# Designing a nanobody against an HMA domain

The starting design is a 126-residue nanobody that sits across a helix, a strand and nearby loops of its target, an HMA domain-containing protein from Actinomycetes. All structures and binding outcomes described here are computed, with no laboratory measurement behind them.

Target sequence: MNKTFEVKGMTCGHCEGRVTSEILTIPGVTEVIASAEKANVIVESEVEISQESIELAVQRAGYSVVK

Starting nanobody: QVQLVESGGGLVQAGGSLRLSCAVSGRTDNVRQVGWFRQAPGKEREFVATINLISDETLYADSVKGRFTISRDTAKNMVFLQMNSLKIEDTALYYCAVWRLRITADGSPRLDLDYWGQGTQVTVSS

This is the structural model for those sequences.
């Protein structure tokens, strides 16, 4: 299943890599597509992943989820 | 190649406990998550629990949350599923499975669910 999250603060491709790496450490996540241009991240997972888990991972990367 | 061997299944009364083991061997350098699935007769295989080997964080299906605990022993390359407060509906063939890191053609990392054990039967009686 896929979910899209709006992410504030990503301004470059390096930022995309940090967000991707952190979200991939969430159990059940299988693919992450982060876009600084679109200010979002698309997360593919085996099961529904909680909003809280995504928020914490994005915070660890140095950014914040909007919504 | 990755080899997975499950053990610890059996017959147990409702309310009882079992501990399943999964021995992971072979080429394990790109294994990133190890988890458990189960399949009851006439039903589709369903996710039970997984552990991310980088973060050591765990995820559980809602139906088992609070009753099952996944853990690992890194030195022995073992993953465990402790099943407490078992219910009749937990009766199923339990599979260990791995997600391995693959870099796609465009350079993106993806975790592929591509190796499975043979399964160990858990039967919960009233």
């Amino acid at each position: 299943m896929n979910k899209t999250f709006e992410v504030k603060g990503m301004t470059c491709g390096h930022c995309e890599g940090r967000v991707t790496s952190e979200i991939l450490t969430i159990p059940g996540v299988t693919e992450v597509i982060a876009s600084a241009e679109k200010a979002n991240v698309i997360v593919e997972s085996e099961v529904e992943i909680s909003q809280e888990s995504i928020e914490l991972a994005v915070q660890r990367a140095g950014y914040s989820v909007v919504k | 190649q990755v080899q997975l061997v499950e053990s610890g299944g059996g017959l147990v009364q409702a309310g009882g406990s079992l501990r399943l083991s999964c021995a992971v061997s072979g080429r394990t350098d790109n294994v990133r998550q190890v988890g458990w699935f189960r399949q009851a007769p006439g039903k589709e295989r369903e996710f039970v629990a997984t552990i991310n080997l980088i973060s050591d964080e765990t995820l559980y299906a809602d139906s088992v949350k609070g009753r099952f605990t996944i853990s690992r022993d890194t030195a022995k390359n073992m993953v465990f599923l402790q099943m407490n407060s078992l219910k009749i509906e937990d009766t199923a063939l339990y599979y260990c499975a791995v997600w391995r890191l693959r870099i796609t053609a465009d350079g993106s990392p993806r975790l592929d669910l591509d190796y499975w054990g043979q399964g160990t039967q858990v039967t919960v009686s009233s």

Residues are numbered sequentially along each chain, without an antibody numbering scheme. The nanobody's CDR2 loop covers the end of the target's helix at Leu24 and Thr25 and the following loop at Pro27, where CDR1 also makes contact. CDR3 reaches the target's Leu24, the strand at Thr30 and Glu31, and the acidic Glu44 and Glu46. Framework residue Phe47 rests on the target's Val47.

Each trial makes one or more changes to the running best, initially this design, and is compared with it.

## Position 99 and the surrounding loops

What happens when I54A in CDR2 is combined with W99R in CDR3? Predicted affinity decreases. In the starting design, Ile54 packs against the target's Thr25, while Trp99 lies against the target's Glu46 and hydrogen-bonds to it. Alanine offers less surface, and arginine replaces a rigid ring with a flexible, charged chain. The variant cannot be placed reliably on the target, and either change could be responsible.

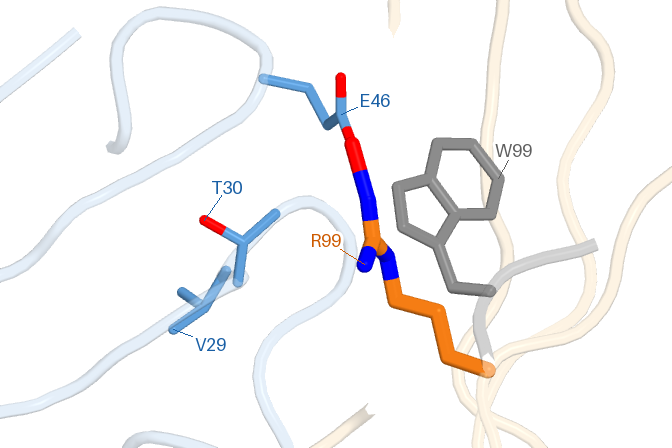
W99R near the target's Val29, Thr30 and Glu46, with the old side chain gray, the new one orange and target residues blue. These views use one predicted model apiece and draw its polar contacts as dashes; some don't hold up in repeat predictions, and the text doesn't count them.

How does W99R fare alone? Again, predicted affinity decreases. Arginine is a natural partner for the target's Glu46, yet no dependable binding pose emerges. In this setting, the tryptophan's packing and hydrogen bond seem to be worth more than the opposite charge.

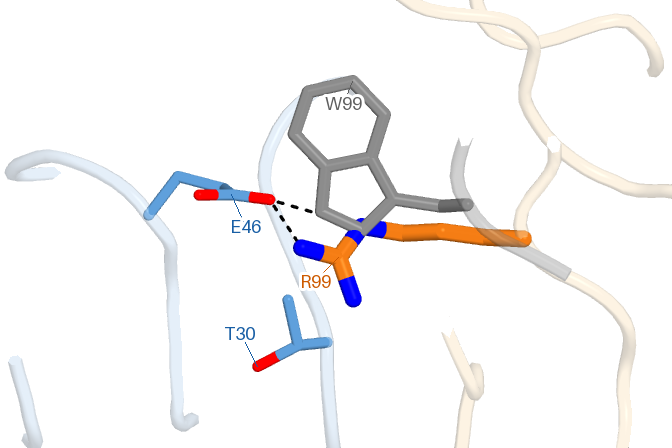
W99R beside the target's Thr30 and Glu46.

What about S55G in CDR2 with P109E and L113Y in CDR3? The combination decreases predicted affinity. The nanobody's Ser55 hydrogen-bonds to the backbone of the target's Thr25, Pro109 packs on Leu24, and Leu113 only grazes Glu46. Glycine removes a hydroxyl, and glutamate may bring charge up against a hydrophobic side chain, but the variant's position is too uncertain to show what matters.

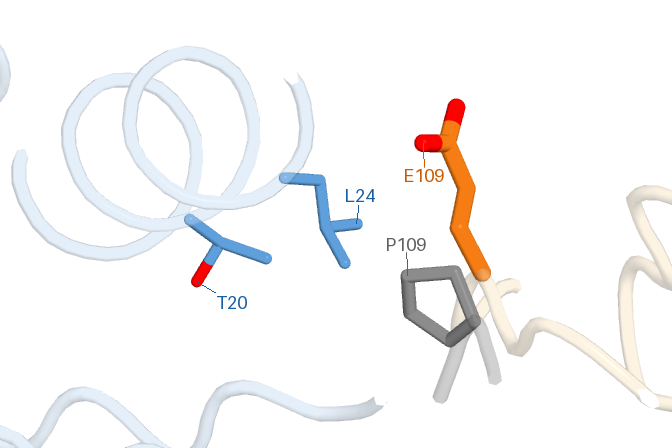
P109E near the target's Thr20 and Leu24, with the variant laid onto the earlier design's pose.

Does R32Y in CDR1 make a difference? Predicted affinity stays about the same. Neither arginine nor tyrosine keeps a steady contact with the target, which probably explains why losing a charge matters so little. The change is not kept.

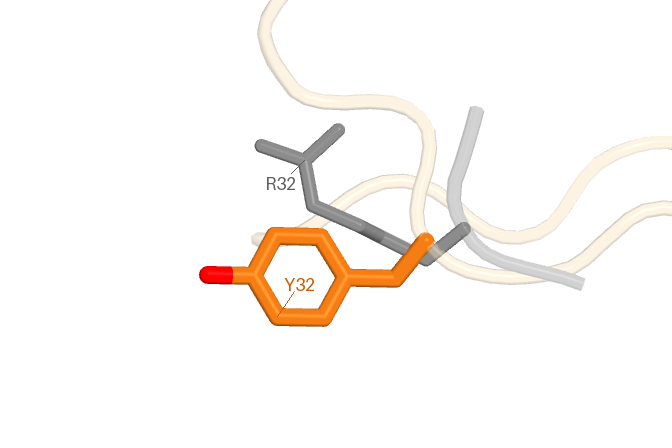
R32Y, with no target residue close enough to draw.

What follows from Q33S in CDR1 together with W99Y? Predicted affinity decreases, and the pose becomes uncertain. The nanobody's Gln33 packs on the target's Pro27 and hydrogen-bonds to the backbone of Gly28 and Val29, which serine may be too short to reach. Tyrosine keeps an aromatic ring at 99 but puts its hydrogen-bond donor in a different place. Their effects cannot be separated here.

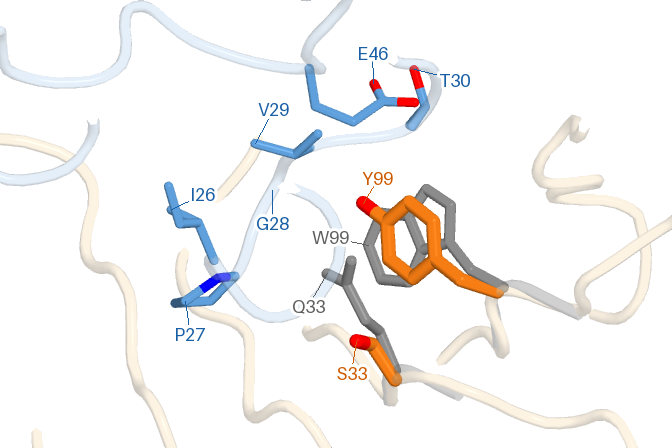
Q33S and W99Y near the target's Ile26 through Thr30 and Glu46, with the variant laid onto the earlier design's pose.

## Along the target's strand and the loop before it

How does the design respond to S55K, L59P and L111R? With these changes, predicted affinity decreases. The nanobody's Leu59 covers the target's Pro27 and Val47, while Leu111 packs on Thr30 and forms a backbone-to-backbone hydrogen bond with it. Proline could distort CDR2, and lysine and arginine add long, charged chains at close contacts. No trustworthy pose is available to distinguish these possibilities.

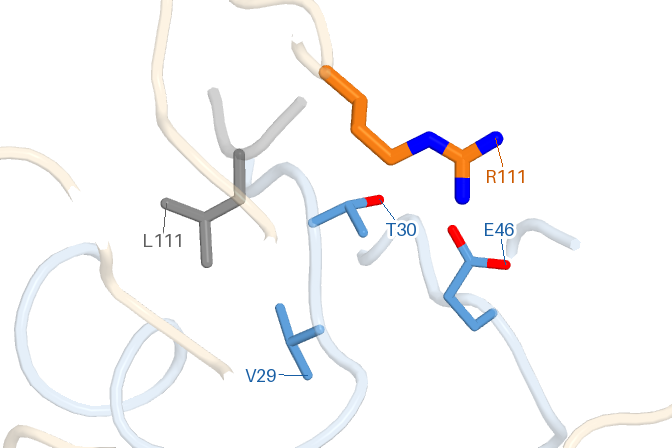
L111R near the target's Val29, Thr30 and Glu46, with the variant laid onto the earlier design's pose.

What does R110A in CDR3 do by itself? It decreases predicted affinity. Arg110 forms salt bridges with the target's Glu31 and Glu44, which alanine has neither the charge nor the reach to maintain. The variant has no well-defined pose, suggesting that the arginine helps anchor the starting design.

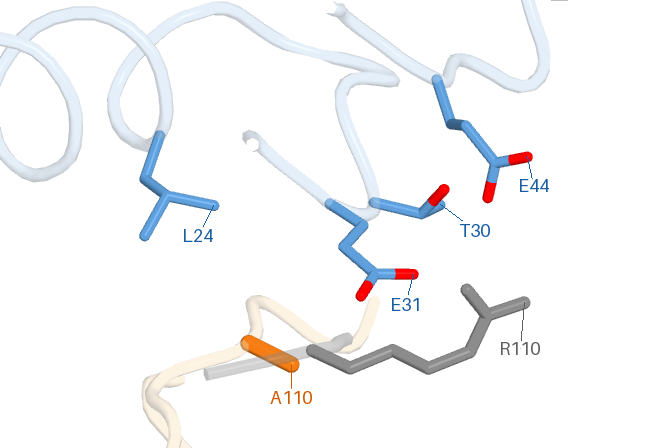
R110A among the target's Leu24, Thr30, Glu31 and Glu44.

And R110P, accompanied by I54L and S55A? Here too, predicted affinity decreases, with no clear placement on the target. Proline gives up the same salt bridges and restricts the CDR3 backbone, while the CDR2 changes reshape the contact with the target's Thr25. Losing Arg110 may be enough to explain the result, though the others could contribute.

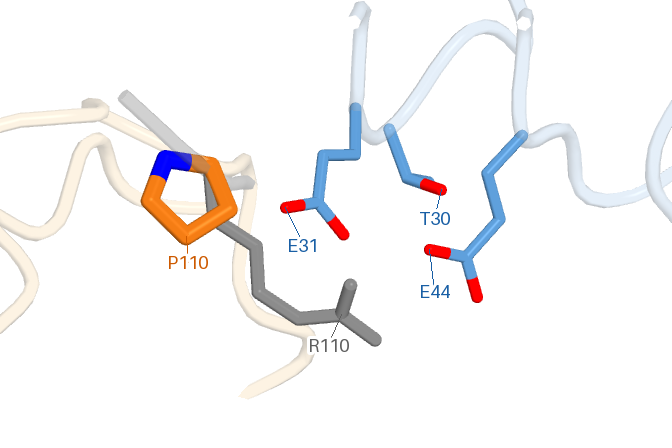
R110P near the target's Thr30, Glu31 and Glu44, with the variant laid onto the earlier design's pose.

What is the effect of Q33H alone? Predicted affinity decreases. Histidine can form hydrogen bonds, but its stiff ring may not reproduce glutamine's fit against the target's Pro27 and the backbone of Gly28 and Val29. This remains an inference, since the variant's pose is unresolved.

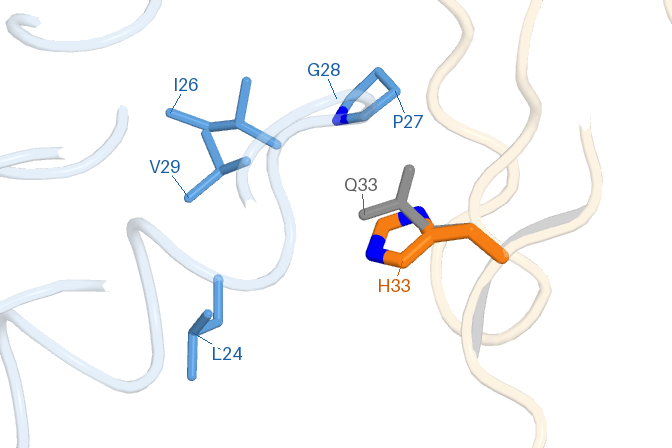
Q33H near the target's Leu24 and Ile26 through Val29, with the variant laid onto the earlier design's pose.

How do S55A and L111I fare together? This pair decreases predicted affinity and leaves the docking in doubt. Alanine lacks serine's hydroxyl for bonding to the target's Thr25. Isoleucine stays hydrophobic but branches closer to the backbone than leucine, which might disturb the pairing with the target's Thr30.

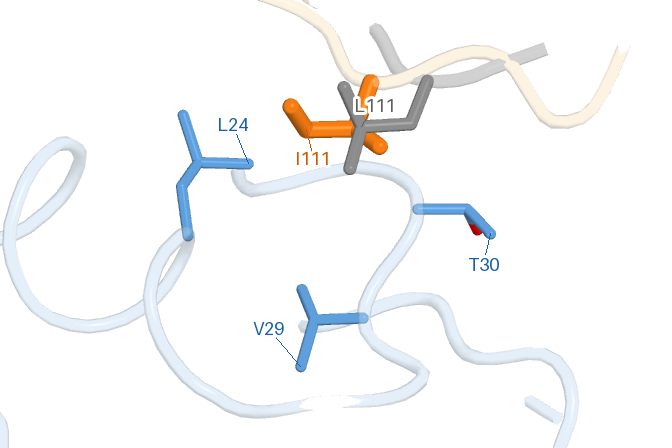
L111I beside the target's Leu24, Val29 and Thr30.

What if S55A is paired with L111R instead? Predicted affinity again decreases, and the pose is unreliable. Arginine may be a poor substitute for leucine against the target's Thr30. However, this variant and the last share S55A, so the missing hydroxyl near the target's Thr25 could account for both. The starting design remains the running best.

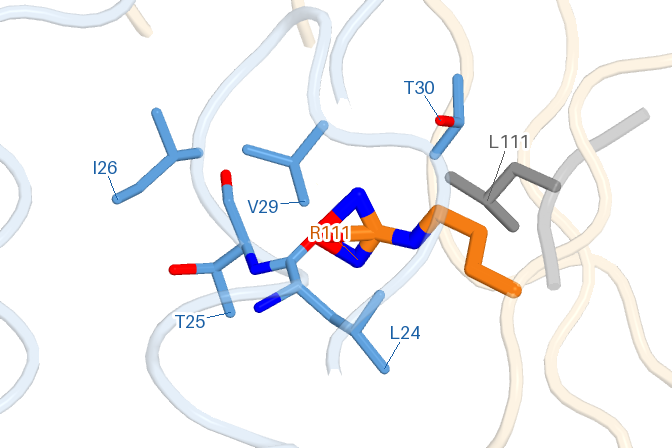
L111R near the target's Leu24, Thr25, Ile26, Val29 and Thr30.

## The helix face and Pro27

What comes of E57L in CDR2 with S108A and P109W in CDR3? Predicted affinity increases, and this variant becomes the running best. Where Pro109 touched only the target's Leu24, Trp109 spreads over Thr20, Ser21 and Leu24 on the helix. Its backbone also hydrogen-bonds to that of the target's Val32, plausibly helped by gaining the amide hydrogen that proline lacks. Ala108 packs against the target's Glu31 and Ile33, where serine had no lasting contact, and Leu57 keeps the contact with Pro27 using a nonpolar side chain better suited to that ring.

Some contacts disappear. The nanobody's Gln33 loses its packing on Pro27 and its bond to Val29, and Phe47 leaves the target's Val47. The added CDR3 contacts appear to outweigh these losses, although no single change can take the credit.

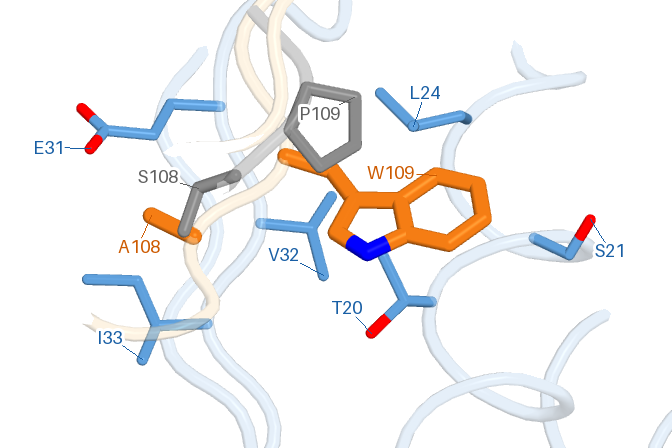
P109W and S108A with the target's Thr20, Ser21, Leu24, Glu31, Val32 and Ile33.

How does this design take L57A and L101H? Predicted affinity decreases sharply. The nanobody's Leu57 covers the target's Pro27, and Leu101 in CDR3 just brushes Leu24. Shrinking one and making the other more polar may weaken the hydrophobic fit, but without a credible pose the blame cannot be divided.

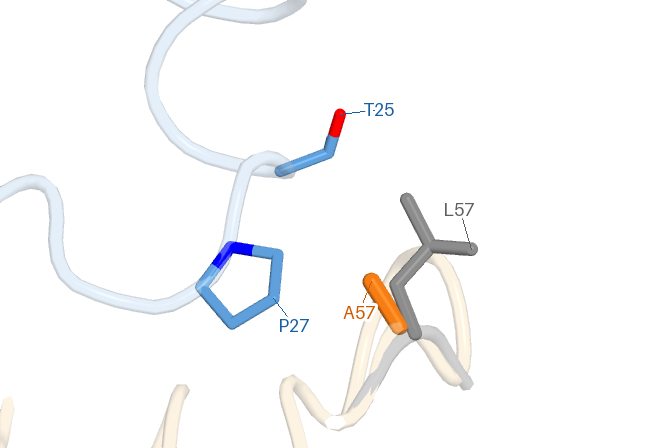
L57A near the target's Thr25 and Pro27, with the variant laid onto the earlier design's pose.

## The target's loops at Gly28 and Glu46

What happens when Q33E is combined with W99R on the running best? Predicted affinity increases greatly, and both changes are carried forward. In the running best going into this trial, Trp99 makes only glancing contact with the target's Glu46, whereas Arg99 forms a salt bridge with it. Glu33 gives up glutamine's hydrogen bond to the target's Gly28 backbone and only skims Ile26, Pro27 and Gly28.

The same W99R decreased predicted affinity in the starting design, where tryptophan had a close contact to lose. The swap may now cost less, or Glu33 may help accommodate the positive charge. Neither change is tested alone in this background, so the gain belongs to the pair.

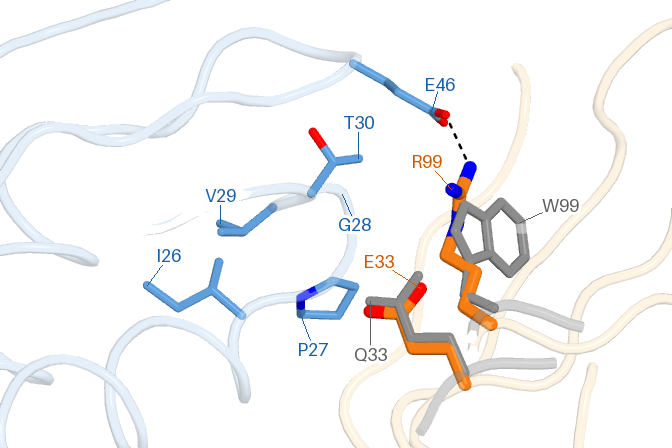
Q33E and W99R near the target's Ile26 through Thr30 and Glu46.

Does T58V in CDR2 matter? Predicted affinity is essentially unchanged. Threonine and valine are similar in shape, and each makes only faint contact with the target's Pro27, so the hydroxyl seems to matter little here. The running best keeps Thr58.

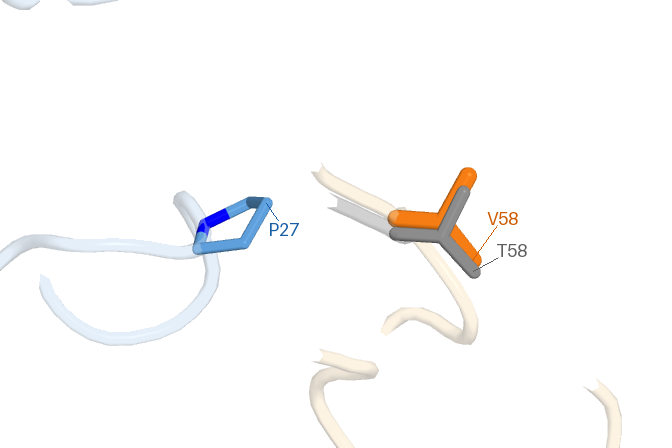
T58V beside the target's Pro27.

## Within CDR3

What does T104L do? It increases predicted affinity and joins the running best. Neither threonine nor leucine touches the target consistently, so the contacts do not explain the gain. An effect on the shape of CDR3 is possible.

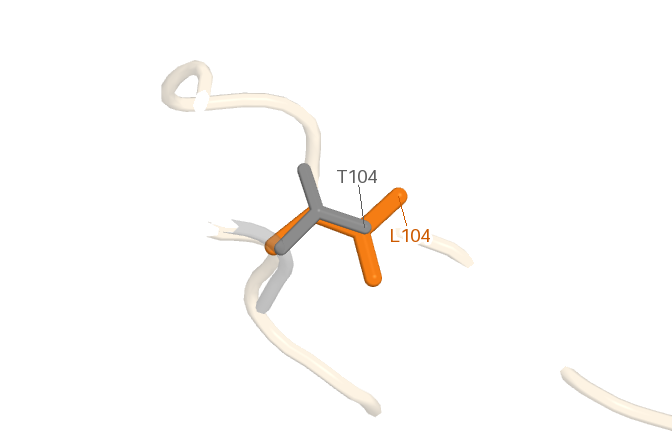
T104L, with no target residue near enough to be shown.

How do W109V and L111N fare? The result is a large decrease in predicted affinity, with no settled pose. In the running best, Trp109 covers the target's Thr20, Ser21 and Leu24, and Leu111 also packs on Leu24. Their backbones bond to the target's Val32 and Thr30, respectively. Valine is much smaller than tryptophan and asparagine is polar, so together they probably remove the packing that supports those bonds.

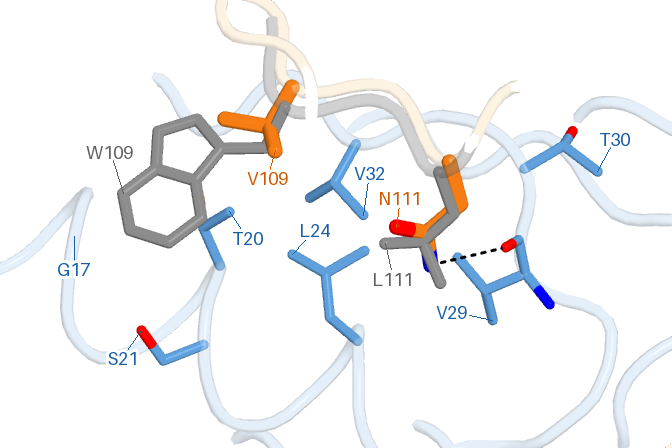
W109V and L111N with the target's Gly17, Thr20, Ser21, Leu24, Val29, Thr30 and Val32.

## The whole interface

The best design overall carries Q33E, E57L, W99R, T104L, S108A and P109W. Its predicted affinity is far higher than that of the starting design, and its interface is modelled with confidence.

Final nanobody: QVQLVESGGGLVQAGGSLRLSCAVSGRTDNVREVGWFRQAPGKEREFVATINLISDLTLYADSVKGRFTISRDTAKNMVFLQMNSLKIEDTALYYCAVRRLRILADGAWRLDLDYWGQGTQVTVSS

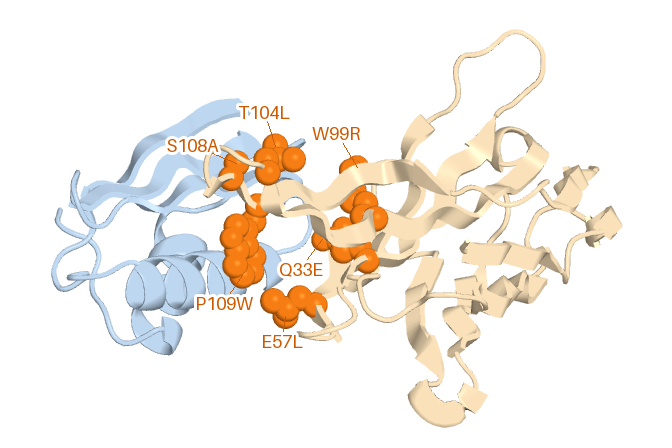
The final complex, with the target pale blue, the nanobody pale orange and side chains that differ from the start as orange spheres.

The predictions favor a CDR3 that grips the target's helix and strand together. That means a large aromatic at 109 over Thr20, Ser21 and Leu24, leucine at 111 against Leu24, and a small alanine at 108 against Glu31 and Ile33, with the backbone at 109 and 111 free to pair with Val32 and Thr30. Arg110 is worth keeping, although in the final design it packs on the target's Glu31 without its original salt bridges.

In CDR2, the favored arrangement has Asn52 and Ser55 hydrogen-bonding to the backbone at the end of the target's helix, Ile54 against Thr25, and leucines at 57 and 59 over Pro27. The target's Glu46 suits an arginine at 99, but that benefit appears only alongside Glu33 and the changes at 57, 108 and 109. Leucine is also favored at 104, for reasons the contacts leave open.

The predictions argue against removing Arg110, and more tentatively, since these changes came in groups, against replacing Ser55 or putting smaller or polar side chains at the hydrophobic contacts. Above all, they favor judging a side chain in its current surroundings, because a change that lowers predicted affinity in one design can be part of a large gain in another.